Researcher: The target is a P27 family phage terminase small subunit from the Terrabacteria group: MSKLNCVYEEYIRLSSLFALDSLDSGKRTLVEELLQQAAFMKMELEILKEQIHKYGAVQVSTSGKQRQSEPAKYYTKLMSSFSSTLKTISAIMGKNSGEEDDELDKFLKGL

The starting nanobody, numbered sequentially like the target, is: QVQLVESGGSLVQPGGSLRLSCAASGRTFSLFFMGWFRQAPGKEREFVAAILTLVGVTNYADSAKGRFTLSRDNTKNTVYLQMNSLKPDDTAVYYCAAQRPSGKSFSTESFDYWGQGTQVTVSS

Backbone model:
């Protein structure tokens, strides 16, 4: 299964959190594009998690000082962007329905 | 509905290069994947390359890796297949294909839209 297939399946999963059929065509297109971005971000987050599990979240320098590893720094930034993207989608949806916010909150809490 | 128009197929010598284009028109939604398949005489259609159109992530068949590059123009809804180091085995009709974002389960056979094809012939 290619990385492209994985992104597509994640898009399907994320899109199920929202009632896209309730949107006008302009908002629907915007939300669909944001969901494609979010699906890609989720795939990248999974890759970074694996790197962190393999190589650690903290690196020790030759002087003994500890610092966050590059995958761990990137994971933190990407997770923030992913959450922000999903919250943006929810805000667009919230002008039509509040129920999508509850499902998104459940999803975000389960990360 | 989406219409896909391929162009750029021609006759080239072995070792030569060729660039194929596929423009998508008539859409009211973003396409999720665009890609290229090819079919040589007497053979089944085979995957060549695909791109996730919005973010640019690509995937290549083994026969294309290192020789072919798939790219897109963000402003024209167009994908390009740059083919280098062409071999007689690359002779085929090349088809552009696209998939819309929908609720269908993904597979490589589930591309929704197909172009008419453009002939590539590699011969001395």
């Amino acid at each position: 299964m290619s990385k492209l297939n994985c992104v597509y399946e994640e898009y399907i999963r994320l899109s199920s959190l929202f009632a896209l059929d309730s949107l006008d065509s302009g908002k629907r297109t915007l939300v669909e594009e944001l969901l494609q971005q979010a699906a890609f971000m989720k795939m990248e987050l999974e890759i970074l998690k694996e790197q962190i599990h393999k190589y650690g979240a903290v690196q020790v320098s030759t002087s003994g000082k500890q610092r966050q590893s590059e995958p761990a720094k990137y994971y933190t930034k990407l997770m923030s962007s992913f959450s922000s993207t999903l919250k943006t989608i929810s805000a667009i949806m919230g002008k039509n329905s509040g129920e999508e916010d509850d499902e998104l909150d459940k999803f975000l809490k389960g990360l | 509905q989406v219409q896909l128009v391929e162009s750029g197929g021609s006759l080239v010598q072995p070792g030569g290069s060729l660039r194929l284009s596929c423009a998508a028109s008539g859409r009211t939604f973003s396409l999720f994947f665009m890609g290229w398949f090819r079919q040589a005489p007497g053979k089944e259609r085979e995957f060549v390359a695909a791109i996730l159109t919005l973010v640019g992530v690509t995937n290549y068949a083994d026969s294309a890796k290192g020789r072919f590059t798939l790219s897109r123009d963000n402003t024209k809804n167009t994908v390009y297949l740059q083919m280098n180091s062409l071999k007689p085995d690359d002779t085929a009709v090349y088809y552009c294909a696209a998939q819309r974002p929908s609720g269908k389960s993904f597979s490589t056979e589930s591309f929704d839209y197909w172009g008419q094809g453009t002939q590539v012939t590699v011969s001395s």

Modeller: All structures and binding effects here are computed, not measured.

Researcher: The binder's Pro101, in CDR3, rests against target Tyr11. Does p.Pro101Ala weaken or strengthen the association?

Modeller: It is predicted to weaken it, and no reliable binding pose emerges. Proline's ring probably both covers the tyrosine and stiffens the loop.

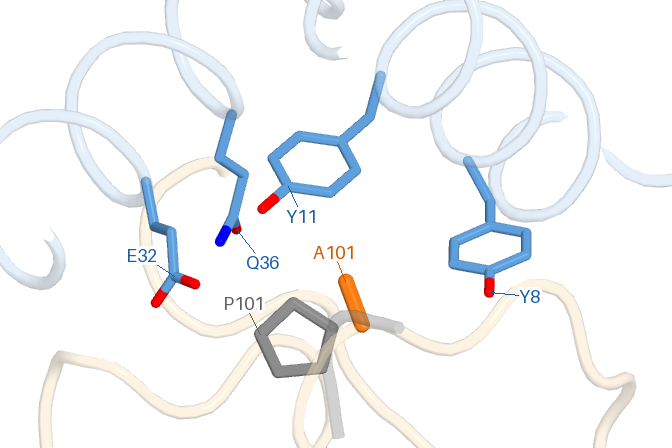
Close-up of p.Pro101Ala, with the old side chain gray, the new one orange, and target Tyr8, Tyr11, Glu32 and Gln36 blue. Each close-up shows one of several predicted models, with close polar atoms joined by dashes; the description keeps to bonds found in a majority of the models.

Researcher: In CDR1, Phe32 contacts target Val7, Tyr8, Tyr11 and Gln36; in CDR2, Val55 meets target Phe40. Would you expect p.Phe32Leu with p.Val55Leu to destabilise the complex?

Modeller: No, it is likely stabilised, and this becomes the baseline. Leu32 makes no consistent contact, while Leu55 reaches target Gln37 and Phe40. Pro101 gains target Tyr8, and Leu52 loosens from target Val7. The longer side chain at 55 may help, but neither change can be credited alone.

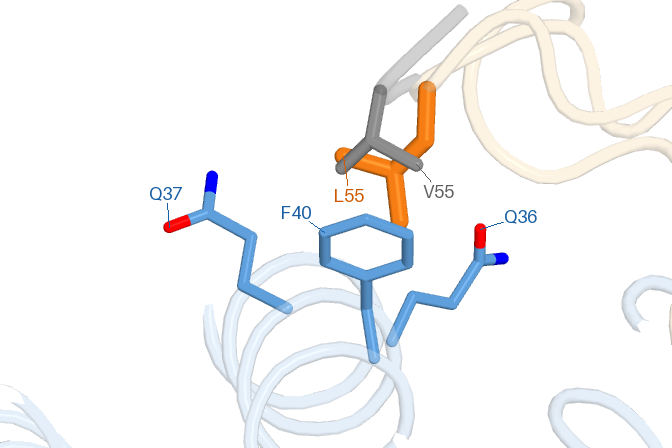
Close-up of p.Val55Leu with target Gln36, Gln37 and Phe40.

Researcher: CDR3's Phe106 lies against target Leu4, Asn5 and Tyr8, with a backbone hydrogen bond to Glu9. True or false: with p.Phe106Pro, the binder no longer matches the baseline.

Modeller: True, predicted binding is far weaker, with no dependable pose. Proline removes the aromatic surface and may distort the backbone.

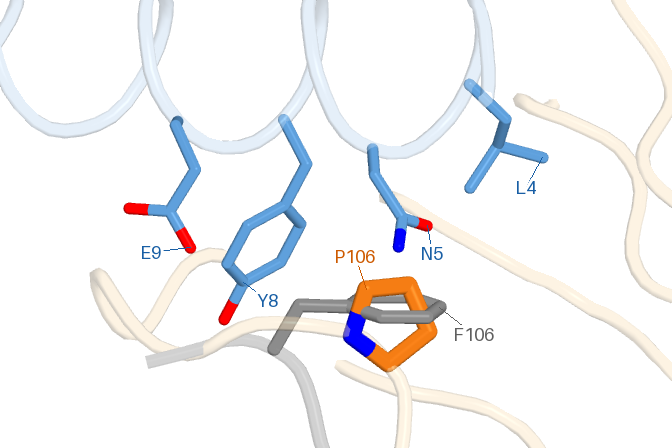
p.Phe106Pro overlaid on the baseline pose, with target Leu4, Asn5, Tyr8 and Glu9.

Researcher: CDR2's Val57 touches target Lys3, Leu4 and Phe40. Does p.Val57Leu weaken or strengthen the association?

Modeller: Neither appreciably, by prediction, so valine stays. Leucine keeps target Lys3 and Leu4 but trades Phe40 for Val7, plausibly an even hydrophobic exchange.

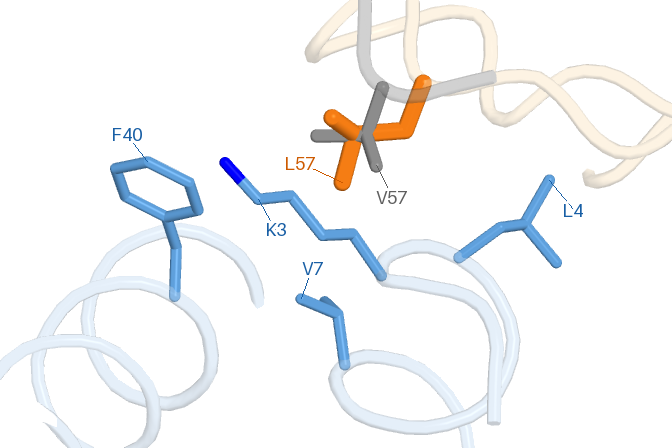
Close-up of p.Val57Leu with target Lys3, Leu4, Val7 and Phe40.

Researcher: In CDR2, Leu52 grazes target Leu4, Val7 and Gln36, and Thr58 grazes target Leu4. Would you expect p.Leu52Asp with p.Thr58Met to destabilise the complex?

Modeller: Yes, it is likely destabilised severely, and the binder cannot be placed reliably. A charge beside hydrophobic residues is probably costly, though methionine may contribute.

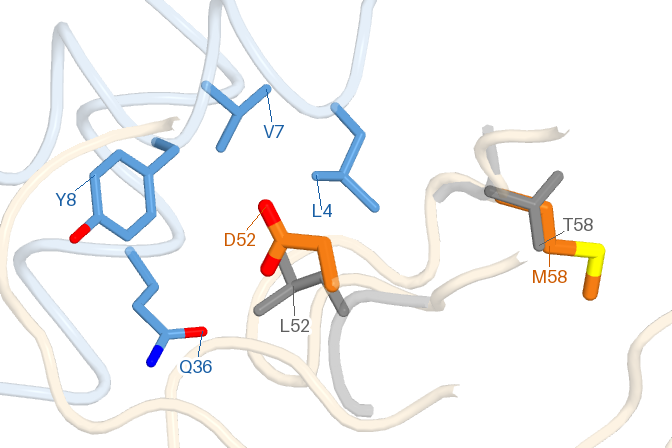
p.Leu52Asp and p.Thr58Met overlaid on the baseline pose, with target Leu4, Val7, Tyr8 and Gln36.

Researcher: CDR3's Ser105 only brushes target Tyr8 and Glu9. True or false: p.Ser105Trp falls short of the baseline.

Modeller: True, it is predicted to bind less well. Tryptophan merely skims target Tyr8, apparently adding bulk without useful packing.

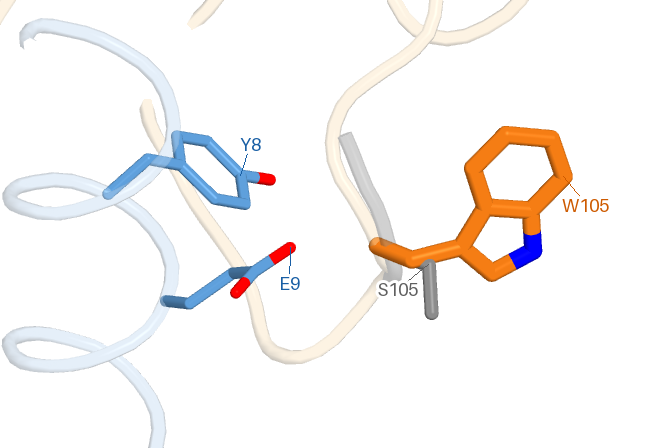
Close-up of p.Ser105Trp with target Tyr8 and Glu9.

Researcher: CDR3's Ser102 scarcely reaches target Ile12, while Phe106 engages target Leu4, Asn5, Tyr8 and Glu9. Does p.Ser102Met with p.Phe106Trp weaken or strengthen the association?

Modeller: It greatly weakens the modelled association, leaving the pose uncertain. Tryptophan may be too large here, or methionine may disturb the loop.

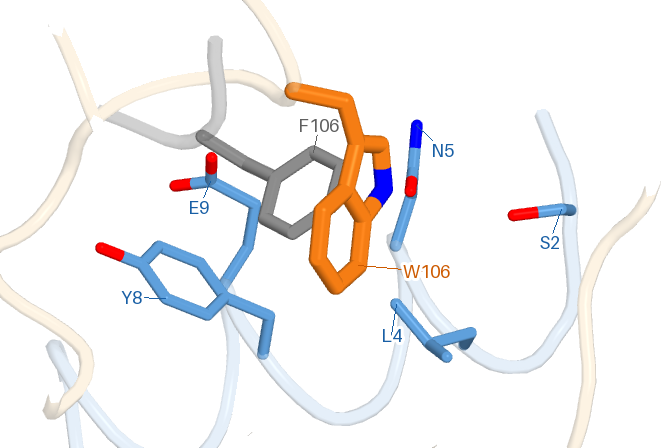
p.Phe106Trp overlaid on the baseline pose, with target Ser2, Leu4, Asn5, Tyr8 and Glu9.

Researcher: CDR1's Ser30 hydrogen-bonds to target Glu33. Would you expect p.Ser30Gly, with p.Phe106Tyr at that same aromatic contact, to destabilise the complex?

Modeller: Yes, a large loss is predicted, with no convincing pose. Glycine lacks serine's hydroxyl, while tyrosine adds one that may be hard to bury. Either could be responsible.

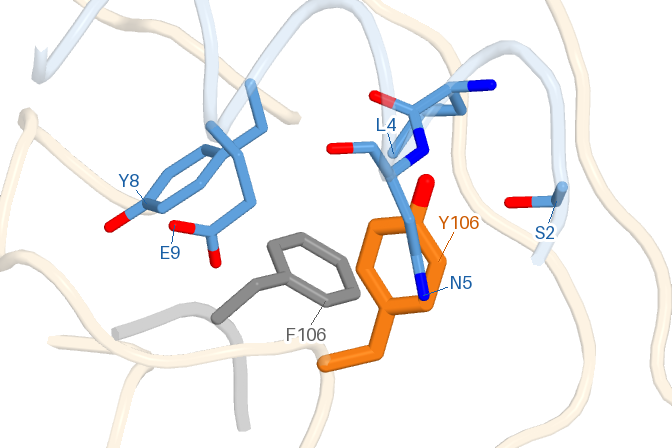
p.Phe106Tyr overlaid on the baseline pose, with target Ser2, Leu4, Asn5, Tyr8 and Glu9.

Researcher: Binder Leu52 sits loosely by target Leu4, Val7 and Gln36; CDR3's Gln99 packs against and hydrogen-bonds to target Tyr8. True or false: p.Leu52Val with p.Gln99Glu binds less well than the baseline.

Modeller: True, far less well in the prediction, and its placement is unclear. Valine may be too short, or glutamate's charge poorly tolerated against the tyrosine.

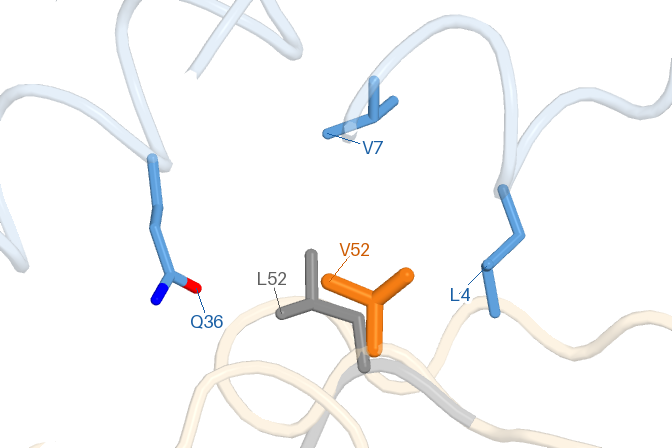
p.Leu52Val overlaid on the baseline pose, with target Leu4, Val7 and Gln36.

Researcher: CDR2's Leu54 leans on target Glu33 and Gln36; CDR3's Ser110 hardly meets target Tyr8. Does p.Leu54Phe with p.Ser110Arg weaken or strengthen the association?

Modeller: It is predicted to weaken it sharply, giving no trustworthy pose. Either the rigid ring or the long, charged arginine could crowd the interface.

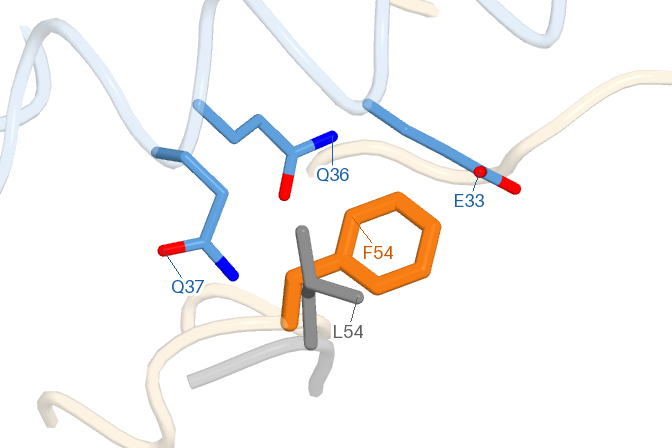
Close-up of p.Leu54Phe with target Glu33, Gln36 and Gln37.

Researcher: Binder Leu52 still makes only glancing contact with target Leu4, Val7 and Gln36. Would you expect p.Leu52Ile to destabilise the complex?

Modeller: No, it is likely stabilised greatly, and this becomes the baseline. Ile52 packs against target Leu4 and Val7, suggesting that branching nearer the backbone, at unchanged size, suits this hydrophobic helix face. Ser30 now also packs against target Glu33. Binder Ser102 and Gly103 gain backbone hydrogen bonds to target Tyr8, while binder Lys104 loses its own and Gln99 loses its bond and packing there.

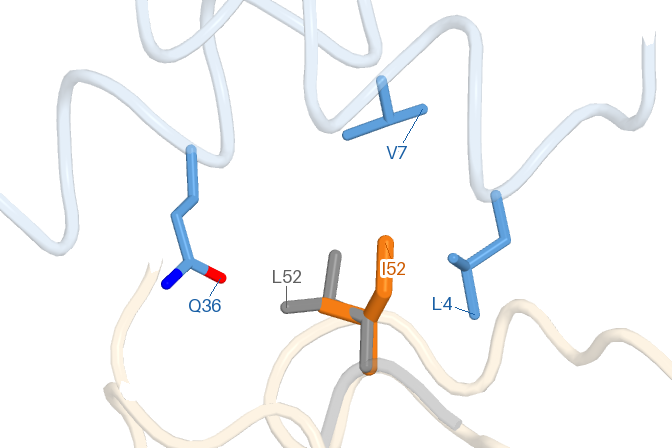
Close-up of p.Leu52Ile with target Leu4, Val7 and Gln36.

Researcher: Binder Pro101 now contacts both target Tyr8 and Tyr11. True or false: with p.Pro101Ala, the binder falls short of this baseline.

Modeller: True, predicted binding is much weaker, again without a reliable pose. Losses in both backgrounds suggest that proline's packing or rigidity matters.

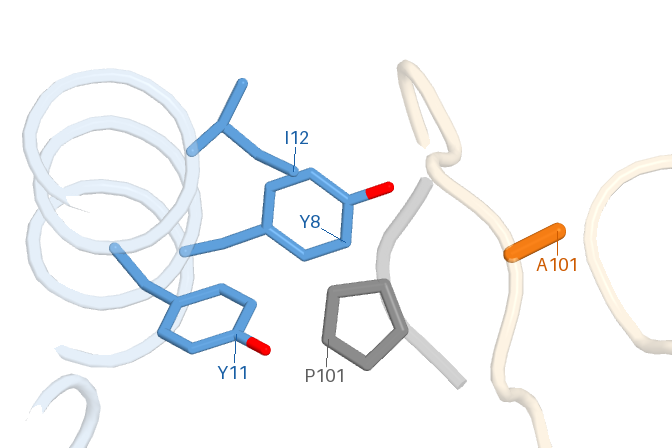
p.Pro101Ala overlaid on the baseline pose, with target Tyr8, Tyr11 and Ile12.

Researcher: Binder Leu54 now lies across target Glu33, Gln36 and Gln37. Does p.Leu54Lys weaken or strengthen the association?

Modeller: It weakens the computed association. Lysine only grazes target Glu33 and Gln36. Gln99 regains its hydrogen bond to target Tyr8, but Ser102 loses its own; Ser30 and Leu55 lose packing against target Glu33 and Gln37, respectively. Leucine's compact shape probably fits these polar residues' carbon stems better.

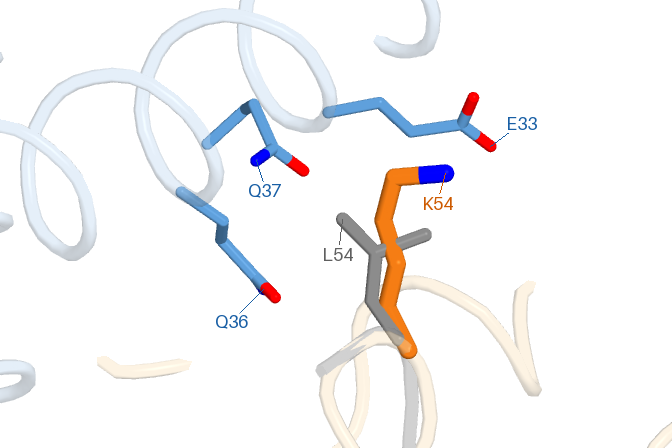
Close-up of p.Leu54Lys with target Glu33, Gln36 and Gln37.

Researcher: CDR1's Phe33 presses against target Leu4 and Tyr8, and Leu54 against target Glu33, Gln36 and Gln37. Would you expect p.Phe33Met with p.Leu54Ala to destabilise the complex?

Modeller: Yes, it is likely destabilised heavily, with no clear pose. Both changes plausibly remove packing surface, but their effects cannot be separated.

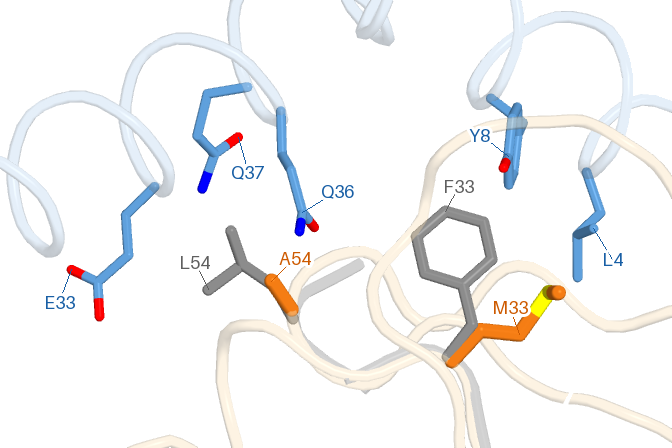
p.Leu54Ala and p.Phe33Met overlaid on the baseline pose, with target Leu4, Tyr8, Glu33, Gln36 and Gln37.

Researcher: Binder Ile52 nestles against target Leu4 and Val7. True or false: p.Ile52Phe binds less well than the baseline.

Modeller: True, expected binding drops steeply, and the pose is unresolved. The ring is probably too bulky, so hydrophobicity alone seems insufficient.

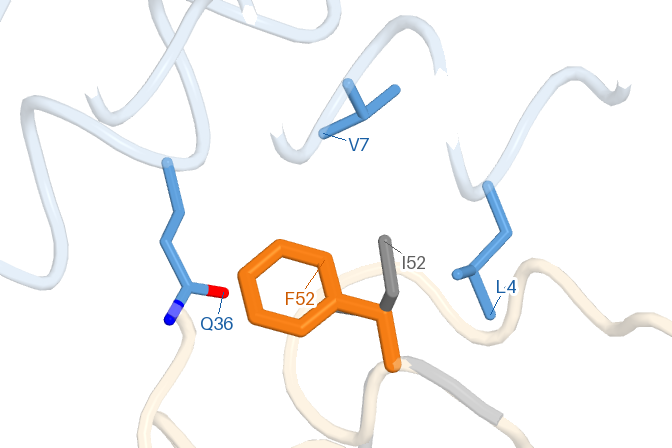
p.Ile52Phe overlaid on the baseline pose, with target Leu4, Val7 and Gln36.

Researcher: With binder Leu54 spanning target Glu33, Gln36 and Gln37, does p.Leu54Arg weaken or strengthen the association?

Modeller: It is predicted to weaken it. Arginine packs against target Glu33 and forms a salt bridge with it, and binder Gln99 and Lys104 regain their contacts with target Tyr8. However, binder Ser30, Leu55 and Ser102 lose the same contacts as with lysine. The charge pair apparently cannot replace leucine's broader fit.

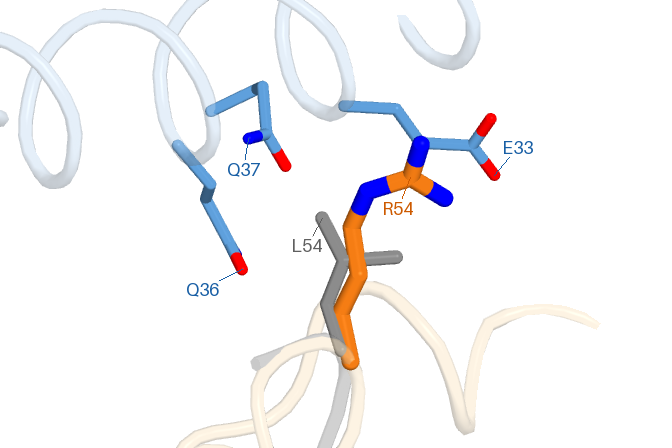
Close-up of p.Leu54Arg with target Glu33, Gln36 and Gln37.

Researcher: Which design is best overall?

Modeller: The one carrying p.Phe32Leu, p.Leu52Ile and p.Val55Leu, predicted to bind far better than the start, with a confidently modelled interface: QVQLVESGGSLVQPGGSLRLSCAASGRTFSLLFMGWFRQAPGKEREFVAAIITLLGVTNYADSAKGRFTLSRDNTKNTVYLQMNSLKPDDTAVYYCAAQRPSGKSFSTESFDYWGQGTQVTVSS

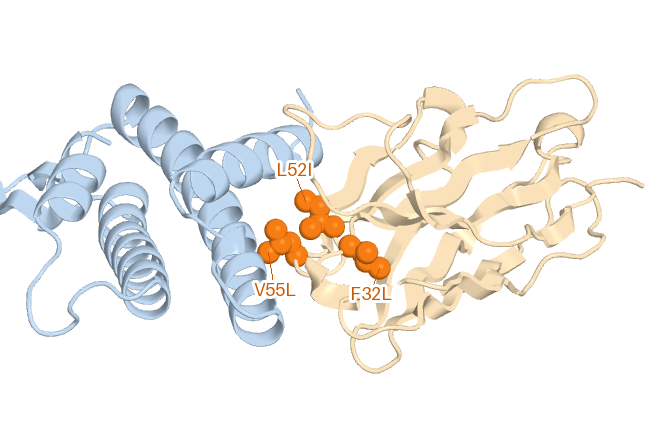
The final complex, with the target pale blue, the binder pale orange and side chains differing from the start as orange spheres.

Researcher: What does this target want from a binder?

Modeller: The predictions favour closely fitted hydrophobic side chains against two helical stretches. On the first, binder Ile52 meets target Leu4 and Val7, Phe33 and Phe106 cover target Leu4 and Tyr8, and Pro101 meets target Tyr8 and Tyr11. The CDR3 backbone at 102 and 103 hydrogen-bonds to target Tyr8.

On the second, they favour leucines at binder positions 54 and 55, spanning target Glu33, Gln36, Gln37 and Phe40. Binder Leu31 adds packing, Ser30 hydrogen-bonds to target Glu33, and Arg100 forms a salt bridge with target Glu32.

They disfavour phenylalanine at binder position 52, positive charge at 54, alanine at 101, tryptophan at 105 and proline at 106. Acidic residues at 52 or 99 and larger aromatics at 106 also look risky, though that evidence comes only from paired changes.